# A helical minibinder against an SsgA family regulator

The target was an SsgA family sporulation and cell division regulator from an unclassified Amycolatopsis, possibly a single domain of it: MTAHGAFVSFRGHEHHHTLGRRFECMGGCSIDLSYLASNPYIVELEVIRDGTYRRWEISRELLVEGMTEPAGLGMVHVCPTGGMPGRVSVIKRVALATHVELILPRRRLQELLDRSHDIVPAGAESDHYGWDAVFAALGGGC

The starting design was a minibinder of 89 residues: MKKLFKKIFAELSKVSSKNSKKLKKLIRLANNVVENPSKETKKEFWKVFFELVEISENKEKIIKILEKIVSDFPKETREVLKKYLKKYK

A model of the two together, with the target as the first chain:
């Protein structure tokens, strides 16, 4: 038996940005990051504030790219936090006019990413996801 | 051919930072095919698969790999793949 996963928990900050309004600081939050070799493309991020939680599934590669430069063109954007050295923003559109920004310590995010790469190296994800089972289920090899 | 099939997904993951939603959807659909290999689950998988290939920076490489593995699939799947590949001949 071997459990192949990584888990890091830390404090972050949550801001809400609504079109036509100044951003709203919602305060501190607990952020849990987890990674499983069985789901090698995805980092799960759980935001916990005032007893309420929300779960985001974020591409590991997006987080890696966003650590050093703005990344993401879809619903999720990751970038170094402007004016805050050592912080990274993970931004998700949650409504038509609203997105949520989570501000994370860069070092803690790097810690999880580093541990995830020890489990499944960057670029090796396809070797750990069950593509053989998908190939067979699609009728391949027969 | 399993190795070539896997290589497609290594190439597709490079676009995940640009459209991580579609990659996540593809993984869910892949799980559905494994759990219930039906005409409907396969059709949904291939639809999103082709959409993701179209936006891939490595589209040409993926197309070449697809051409190599087409014959390893049953008739219905081969027809779907050949129809898609025809627009690149």
């Amino acid at each position: 038996m071997t459990a192949h996963g990584a888990f890091v928990s830390f404090r972050g900050h949550e801001h809400h940005h609504t079109l036509g309004r100044r951003f709203e600081c919602m305060g501190g939050c607990s952020i849990d990051l987890s990674y499983l070799a069985s789901n090698p493309y995805i980092v799960e991020l759980e935001v916990i504030r005032d007893g309420t939680y929300r779960r985001w599934e974020i591409s590991r590669e997006l987080l890696v790219e966003g650590m050093t430069e703005p990344a993401g063109l879809g619903m999720v954007h990751v970038c170094p936090t402007g004016g805050m050295p050592g912080r990274v923003s993970v931004i998700k559109r949650v409504a038509l006019a609203t997105h949520v920004e989570l501000i994370l310590p860069r070092r803690r995010l790097q810690e999880l990413l580093d541990r995830s790469h020890d489990i499944v190296p960057a670029g090796a994800e396809s070797d750990h996801y069950g593509w053989d089972a998908v190939f067979a289920a699609l009728g391949g090899g027969c | 051919m399993k190795k070539l099939f896997k290589k497609i997904f290594a190439e597709l993951s490079k676009v995940s930072s640009k459209n991580s939603k579609k990659l996540k959807k593809l993984i869910r659909l892949a799980n559905n095919v494994v759990e219930n290999p039906s005409k409907e689950t396969k059709k949904e998988f291939w639809k999103v698969f082709f959409e993701l290939v179209e936006i891939s920076e490595n589209k040409e490489k993926i197309i070449k790999i697809l051409e190599k593995i087409v014959s390893d699939f049953p008739k219905e799947t081969r027809e779907v793949l050949k129809k898609y590949l025809k627009k690149y001949k």

## The site

One part of the target site was a largely hydrophobic helical stretch bearing Trp131, Val134, Phe135, Ala137 and Leu138, with Tyr41 and Tyr129 nearby. The other was more polar, running from the strand residues Glu57 and Ser59 past Glu61 and Glu65 to a loop containing Leu73 and Met75. The binder's helices 1 and 2 spanned both parts, while helix 3 and the end of helix 4 lay toward the target's Leu138 and Gly141.

All structures and effects described here came from computation, and none was measured by experiment. Each step was compared with the reference, meaning the best design up to that point.

## Asp132 and the aromatic patch

Step 1 combined K6R and K21D, and predicted binding was much stronger. In binder helix 1, Lys6 had rested against the target's Trp131, whereas Arg6 formed a salt bridge with its Asp132, a pairing well suited to the guanidinium group. In helix 2, Lys21 had lacked a steady partner, but Asp21 lay against the target's Gly74 and Met75 and hydrogen-bonded to the Met75 backbone. The binder's Phe45 also gained contact with Trp131. Either change could have supplied the benefit, and both entered the new reference.

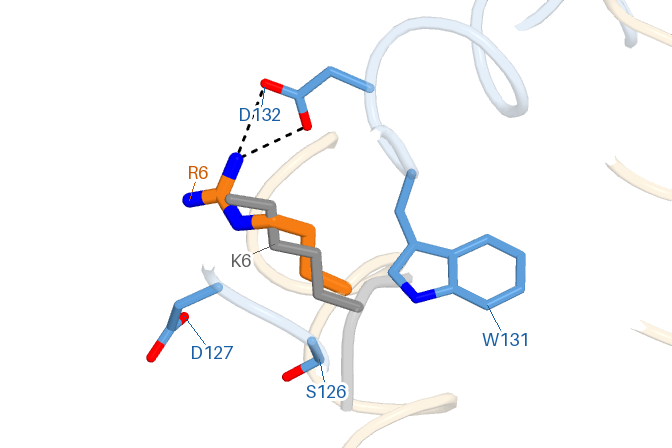
K6R near the target's Trp131 and Asp132, with the old side chain in gray, the new one in orange and target residues in blue. Throughout, dashed lines are the polar contacts of just the one model drawn; the text follows the consensus of the predictions, so the two can differ.

Step 2, K2R, left predicted binding about the same. Near the start of helix 1, arginine touched the target's Asp132 and Phe135 just as lysine had, suggesting that either long, cationic side chain could serve. The reference kept Lys2.

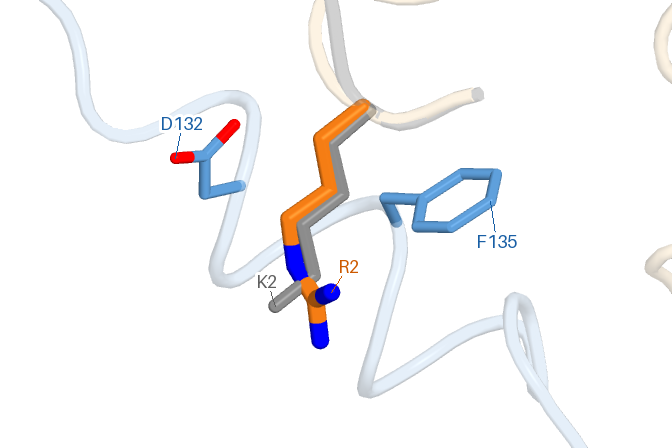
K2R beside the target's Asp132 and Phe135.

In step 3, A30V was strongly disfavored by the calculation. Valine in helix 2 met the same target residues as alanine: Tyr129, Trp131 and Val134. Around it, however, the binder's Ile27 and Phe45 lost Trp131, and its Asn31 lost a hydrogen bond to Tyr129. The extra bulk probably pushed apart surfaces that a methyl group had allowed to meet. Ala30 stayed.

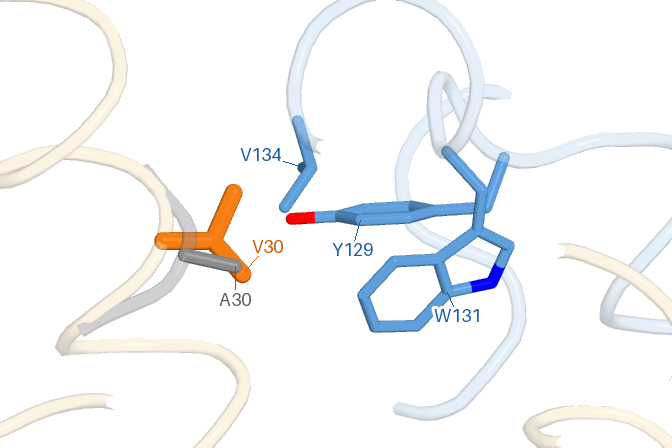
A30V among the target's Tyr129, Trp131 and Val134.

## The turn between helices 1 and 2

N19Y, in step 4, came out level with the reference in the prediction. Asn19 in the binder's loop had made no lasting contact, while tyrosine reached the target's Leu73. The binder's Lys18 and Ser20 gained hydrogen bonds to the target backbone at Leu73 and Ser59, and its Lys24 lost contact with Ile42. These additions brought no net benefit, and the change was not kept.

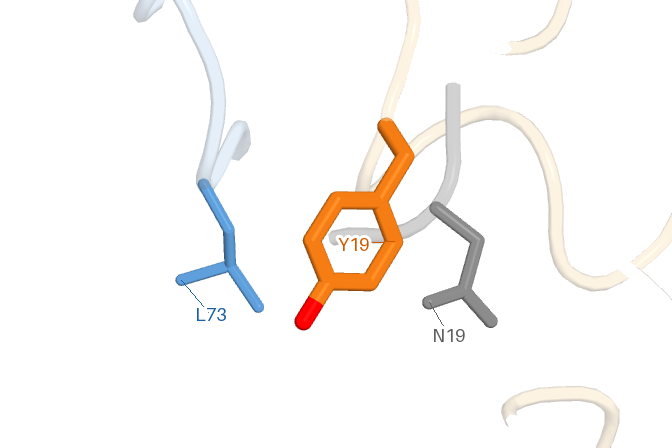
N19Y next to the target's Leu73.

Step 5 paired A10G with S20I, and the predicted effect was strongly negative. Position 10 in helix 1 only grazed the target's Ser126 with either residue. In helix 2, Ser20 had touched the target's Leu62, but isoleucine lay against Ser59 instead. Hydrogen bonds from the binder's Ser17, Asp21 and Lys24 to the target's Glu65, Met75 and Glu57 disappeared. A branched hydrophobic group may have crowded this polar region, or glycine may have loosened helix 1. The two were not separated, and both were dropped.

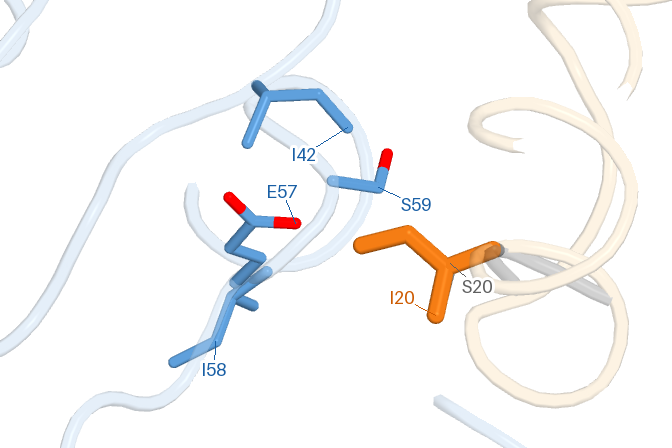
S20I near the target's Ile42, Glu57, Ile58 and Ser59, with the old binder laid onto the new pose.

## Around Tyr41, Tyr129 and Trp131

With F9V and A30L in step 6, the design fell far behind in the prediction. Val9 in helix 1 still touched the target's Trp131, though with less surface to offer than phenylalanine, and Leu30 retained alanine's partners. Farther away, the binder's Ser17 lost its hydrogen bond to Glu65, and its Lys24 lost Ile42 and the bond to Glu57, although Lys18 and Ser20 gained the bonds seen in step 4. Crowding at position 30 would agree with step 3, but the missing ring at position 9 may also have mattered. Neither change was retained.

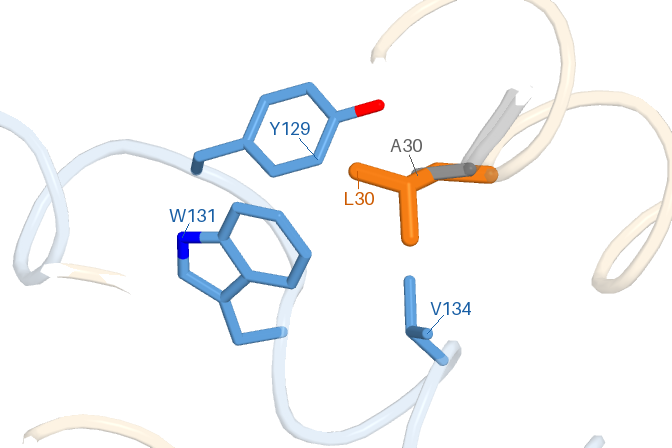
A30L facing the target's Tyr129, Trp131 and Val134.

I27F, the change in step 7, was expected to hurt considerably. Like isoleucine, phenylalanine in helix 2 contacted the target's Tyr41, Tyr129 and Trp131, and its backbone added a hydrogen bond to Tyr129. Yet the binder's Ala30 lost Tyr129 and its Phe45 lost Trp131. The rigid ring seemed to fit among these aromatics at its neighbors' expense, so Ile27 remained.

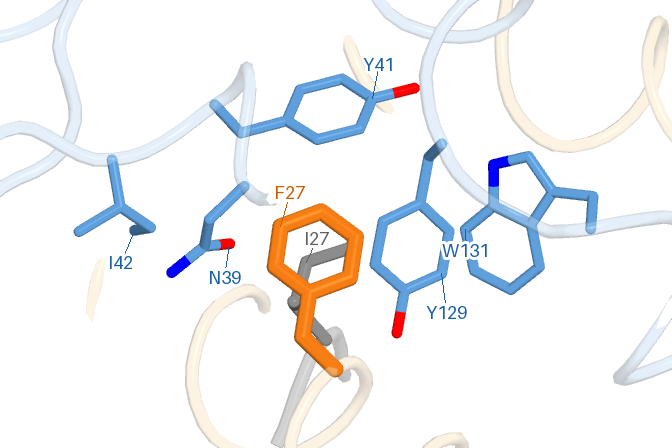
I27F among the target's Tyr41, Tyr129 and Trp131.

Step 8 introduced A30N and F73M, and predicted binding was far weaker. Ala30 had sat against the target's Tyr129, Trp131 and Val134, and the binder's loop residue Phe73 against Phe135, Leu138 and Gly140. The variant could not be placed reliably on the target, so its contacts offered no explanation. A larger, polar group at position 30 and the loss of a ring at 73 were both plausible causes. The reference was unchanged.

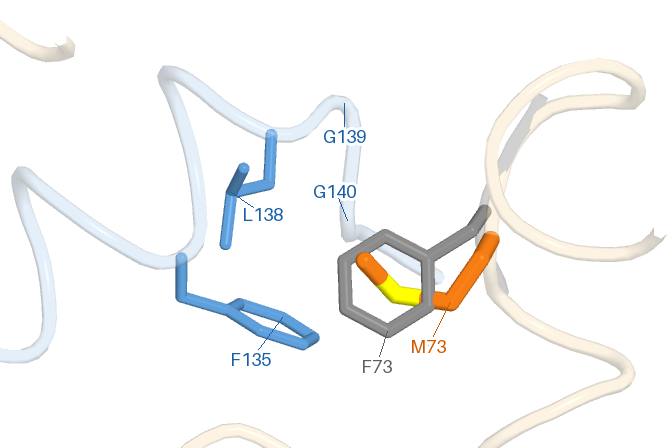
F73M with the target's Phe135, Leu138, Gly139 and Gly140.

For L23F in step 9, the predicted effect was positive. Leu23 in helix 2 had only brushed the target's Tyr41, whereas phenylalanine settled against it with no loss elsewhere. Here a ring apparently filled available space, unlike the same residue one helical turn away at position 27. This design became the reference.

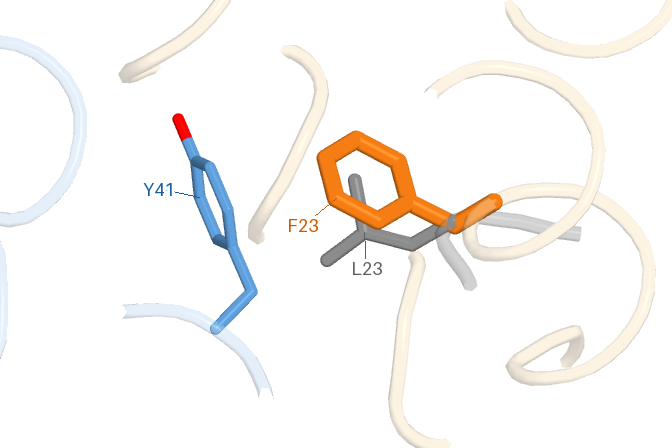
L23F against the target's Tyr41.

## Glu65 and the helix from Trp131 to Leu138

Step 10, S17G, came out behind in the prediction. Ser17, at the end of helix 1, had both touched the target's Glu65 and hydrogen-bonded to it. Glycine offered only a backbone hydrogen bond. The hydroxyl was probably a better partner for the carboxylate, and glycine's flexibility may have added a cost. Serine was kept.

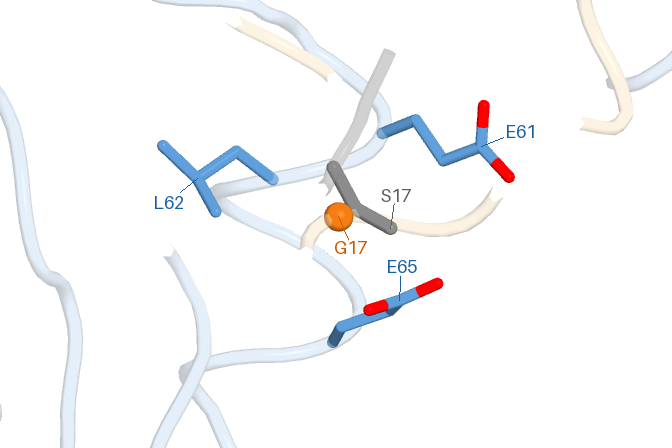
S17G near the target's Glu61, Leu62 and Glu65.

Predicted binding dropped sharply with F5V in step 11. From helix 1, Phe5 had spanned the target's Trp131, Val134, Phe135 and Leu138, of which valine reached only Phe135. The binder's Lys2, Ala30 and Phe45 also lost contacts with the target's aromatic residues, and gains at Lys18, Ser20 and Ile69 did not compensate. Valine likely left a hollow in the middle of the hydrophobic interface, and it was discarded.

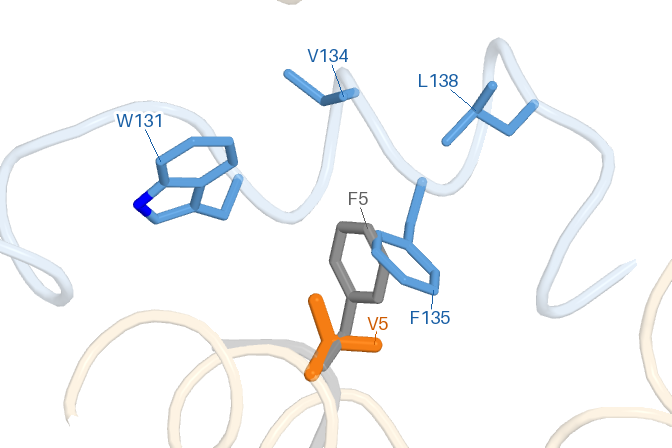
F5V facing the target's Trp131, Val134, Phe135 and Leu138.

In step 12, the predicted effect of D72A was roughly neutral. At the end of helix 4, both residues touched the target's Phe135 and formed a main-chain hydrogen bond with its Gly141, which needed no carboxylate. The binder's Lys24 lost its packing against Glu57 without evident cost. Asp72 remained in the reference.

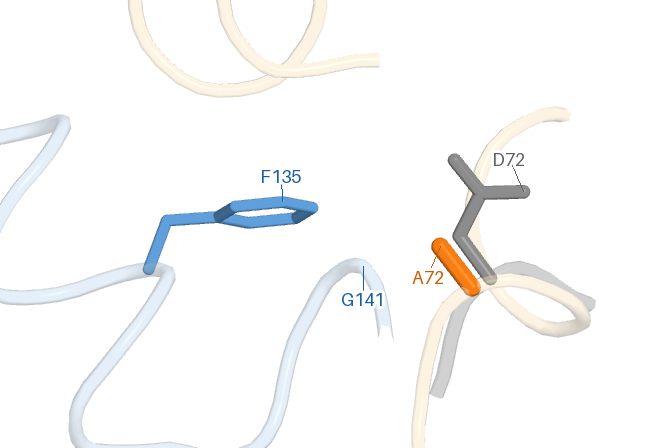
D72A beside the target's Phe135 and Gly141.

The calculation disfavored V33Y in step 13. Tyrosine in helix 2 preserved valine's contacts with the target's Ala137 and Leu138 and added a hydrogen bond to the Ala137 backbone. However, the binder's Ala30 lost Tyr129 and Val134, and its Phe45 lost Trp131. As at position 27, a new bond seemed not to repay the packing disturbed by a larger side chain. Val33 was retained.

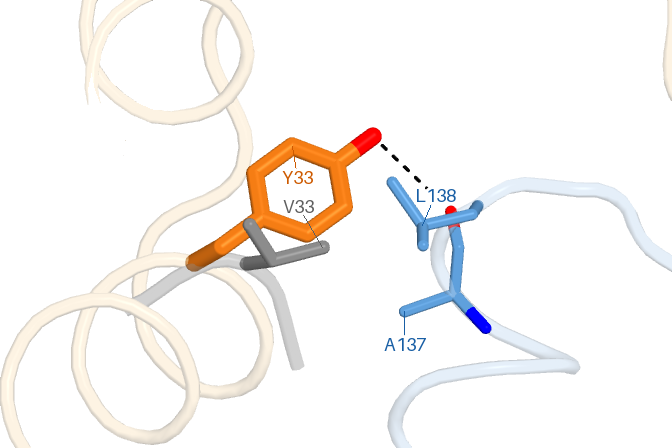
V33Y against the target's Ala137 and Leu138.

Step 14 brought together K14R and V34Y, and predicted binding was weaker. Position 14 in helix 1 had only marginal contact with the target's Glu61 before and after. In helix 2, Val34 had touched the target's Ala133 and Val134, but tyrosine kept only Ala133, and the binder's Phe45 lost Val134 too. The contacts pointed toward the tyrosine, although it was not tested alone. Neither change was carried forward.

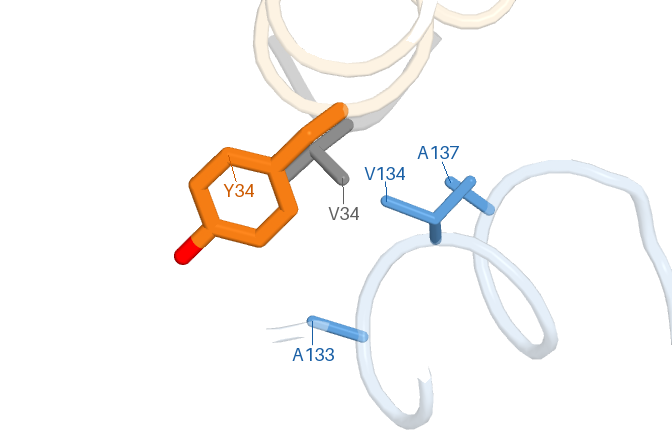
V34Y near the target's Ala133, Val134 and Ala137.

Step 15 applied K2R to the reference that now contained Phe23, and the prediction was again essentially unchanged. Arginine simply reproduced lysine's contacts with the target's Asp132 and Phe135, and Lys2 stayed.

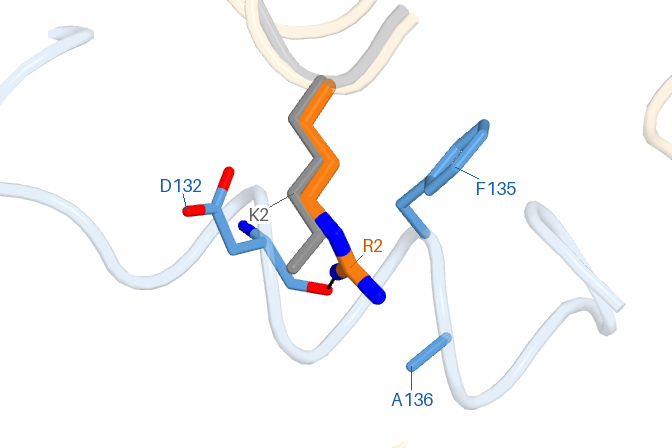
K2R with the target's Asp132, Phe135 and Ala136.

## Glu57 and Phe135

K24V, in step 16, came out far ahead in the prediction. Valine in helix 2 kept lysine's contacts with the target's Ile42 and Glu57 while giving up the hydrogen bond to the Glu57 backbone. The binder's Ser16 and Ser20 gained hydrogen bonds to the target's Ser59, and its Lys18 gained one to Leu73. A compact hydrophobic group may have suited Ile42 and let the neighboring turn settle. The new bonds were unlikely to be the whole explanation, since those at Lys18 and Ser20 had also appeared in steps that brought no improvement. Val24 joined the reference.

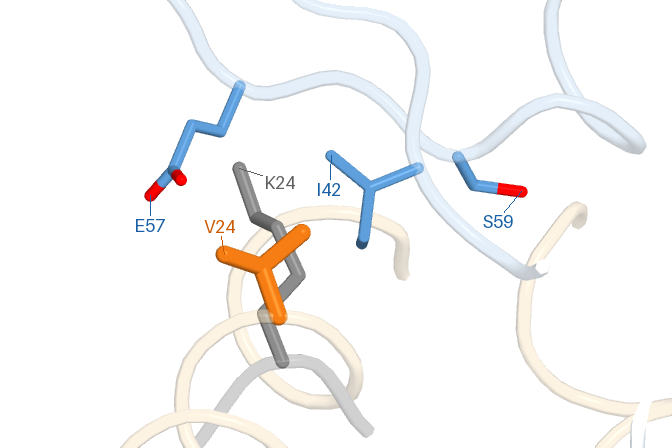
K24V near the target's Ile42, Glu57 and Ser59.

In step 17, F5L was expected to hurt substantially. Leucine, like valine before it, touched the target's Phe135 but missed Trp131, Val134 and Leu138. The binder's Phe9 gained Phe135, while its Met1 and Lys2 lost that residue and its Lys18 lost packing against Leu73. Hydrophobicity alone appeared insufficient without the reach and flat face of the ring, and Phe5 was kept.

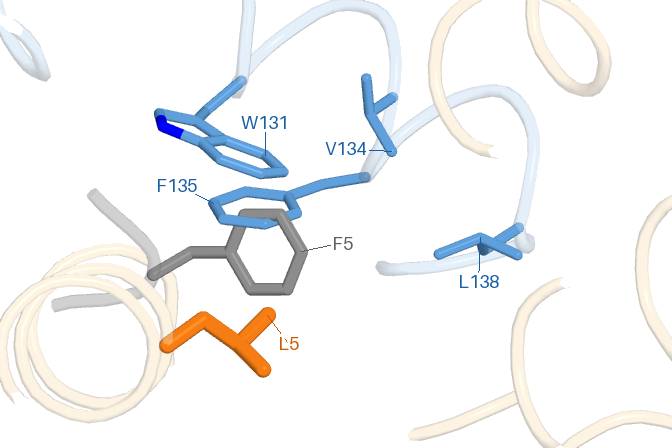
F5L facing the target's Trp131, Val134, Phe135 and Leu138.

## The interface as a whole

The best design was that of step 16, carrying K6R, K21D, L23F and K24V. Its interface was modelled with confidence, and its predicted binding was much stronger than that of the starting design.

Its sequence was: MKKLFRKIFAELSKVSSKNSDKFVKLIRLANNVVENPSKETKKEFWKVFFELVEISENKEKIIKILEKIVSDFPKETREVLKKYLKKYK

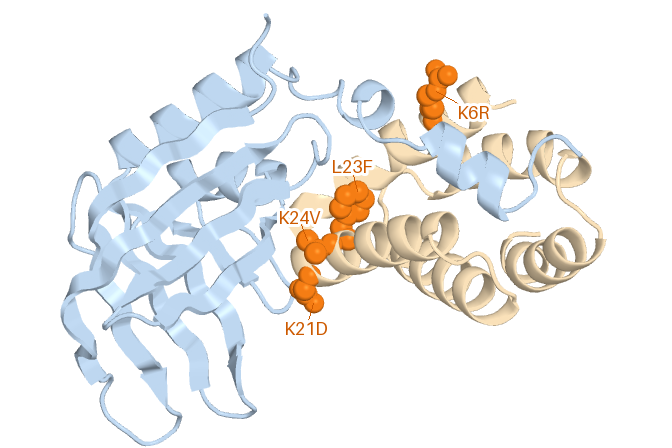
The final complex, with the target in pale blue, the binder in pale orange and side chains that differ from the start as orange spheres.

The predictions favored a closely fitted hydrophobic center. Binder position 5 called for phenylalanine to span the target's Trp131, Val134, Phe135 and Leu138, with Phe9, Phe45 and Phe73 also contacting this patch. Along helix 2, the preferred residues were an aromatic at 23 against the target's Tyr41, valine at 24 against Ile42, isoleucine at 27, alanine at 30 and valine at 33 and, less certainly, 34.

At the polar edges, the calculation favored the binder's Ser17 by Glu65, along with Arg6 by Asp132 and Asp21 by the Met75 backbone, the latter two tested only as a pair. Binder positions 2, 19 and 72 tolerated the alternatives tried. The changes to avoid were smaller aliphatic residues at 5, glycine at 17 and added bulk at 27, 30 or 33, even where the larger residue brought a new hydrogen bond.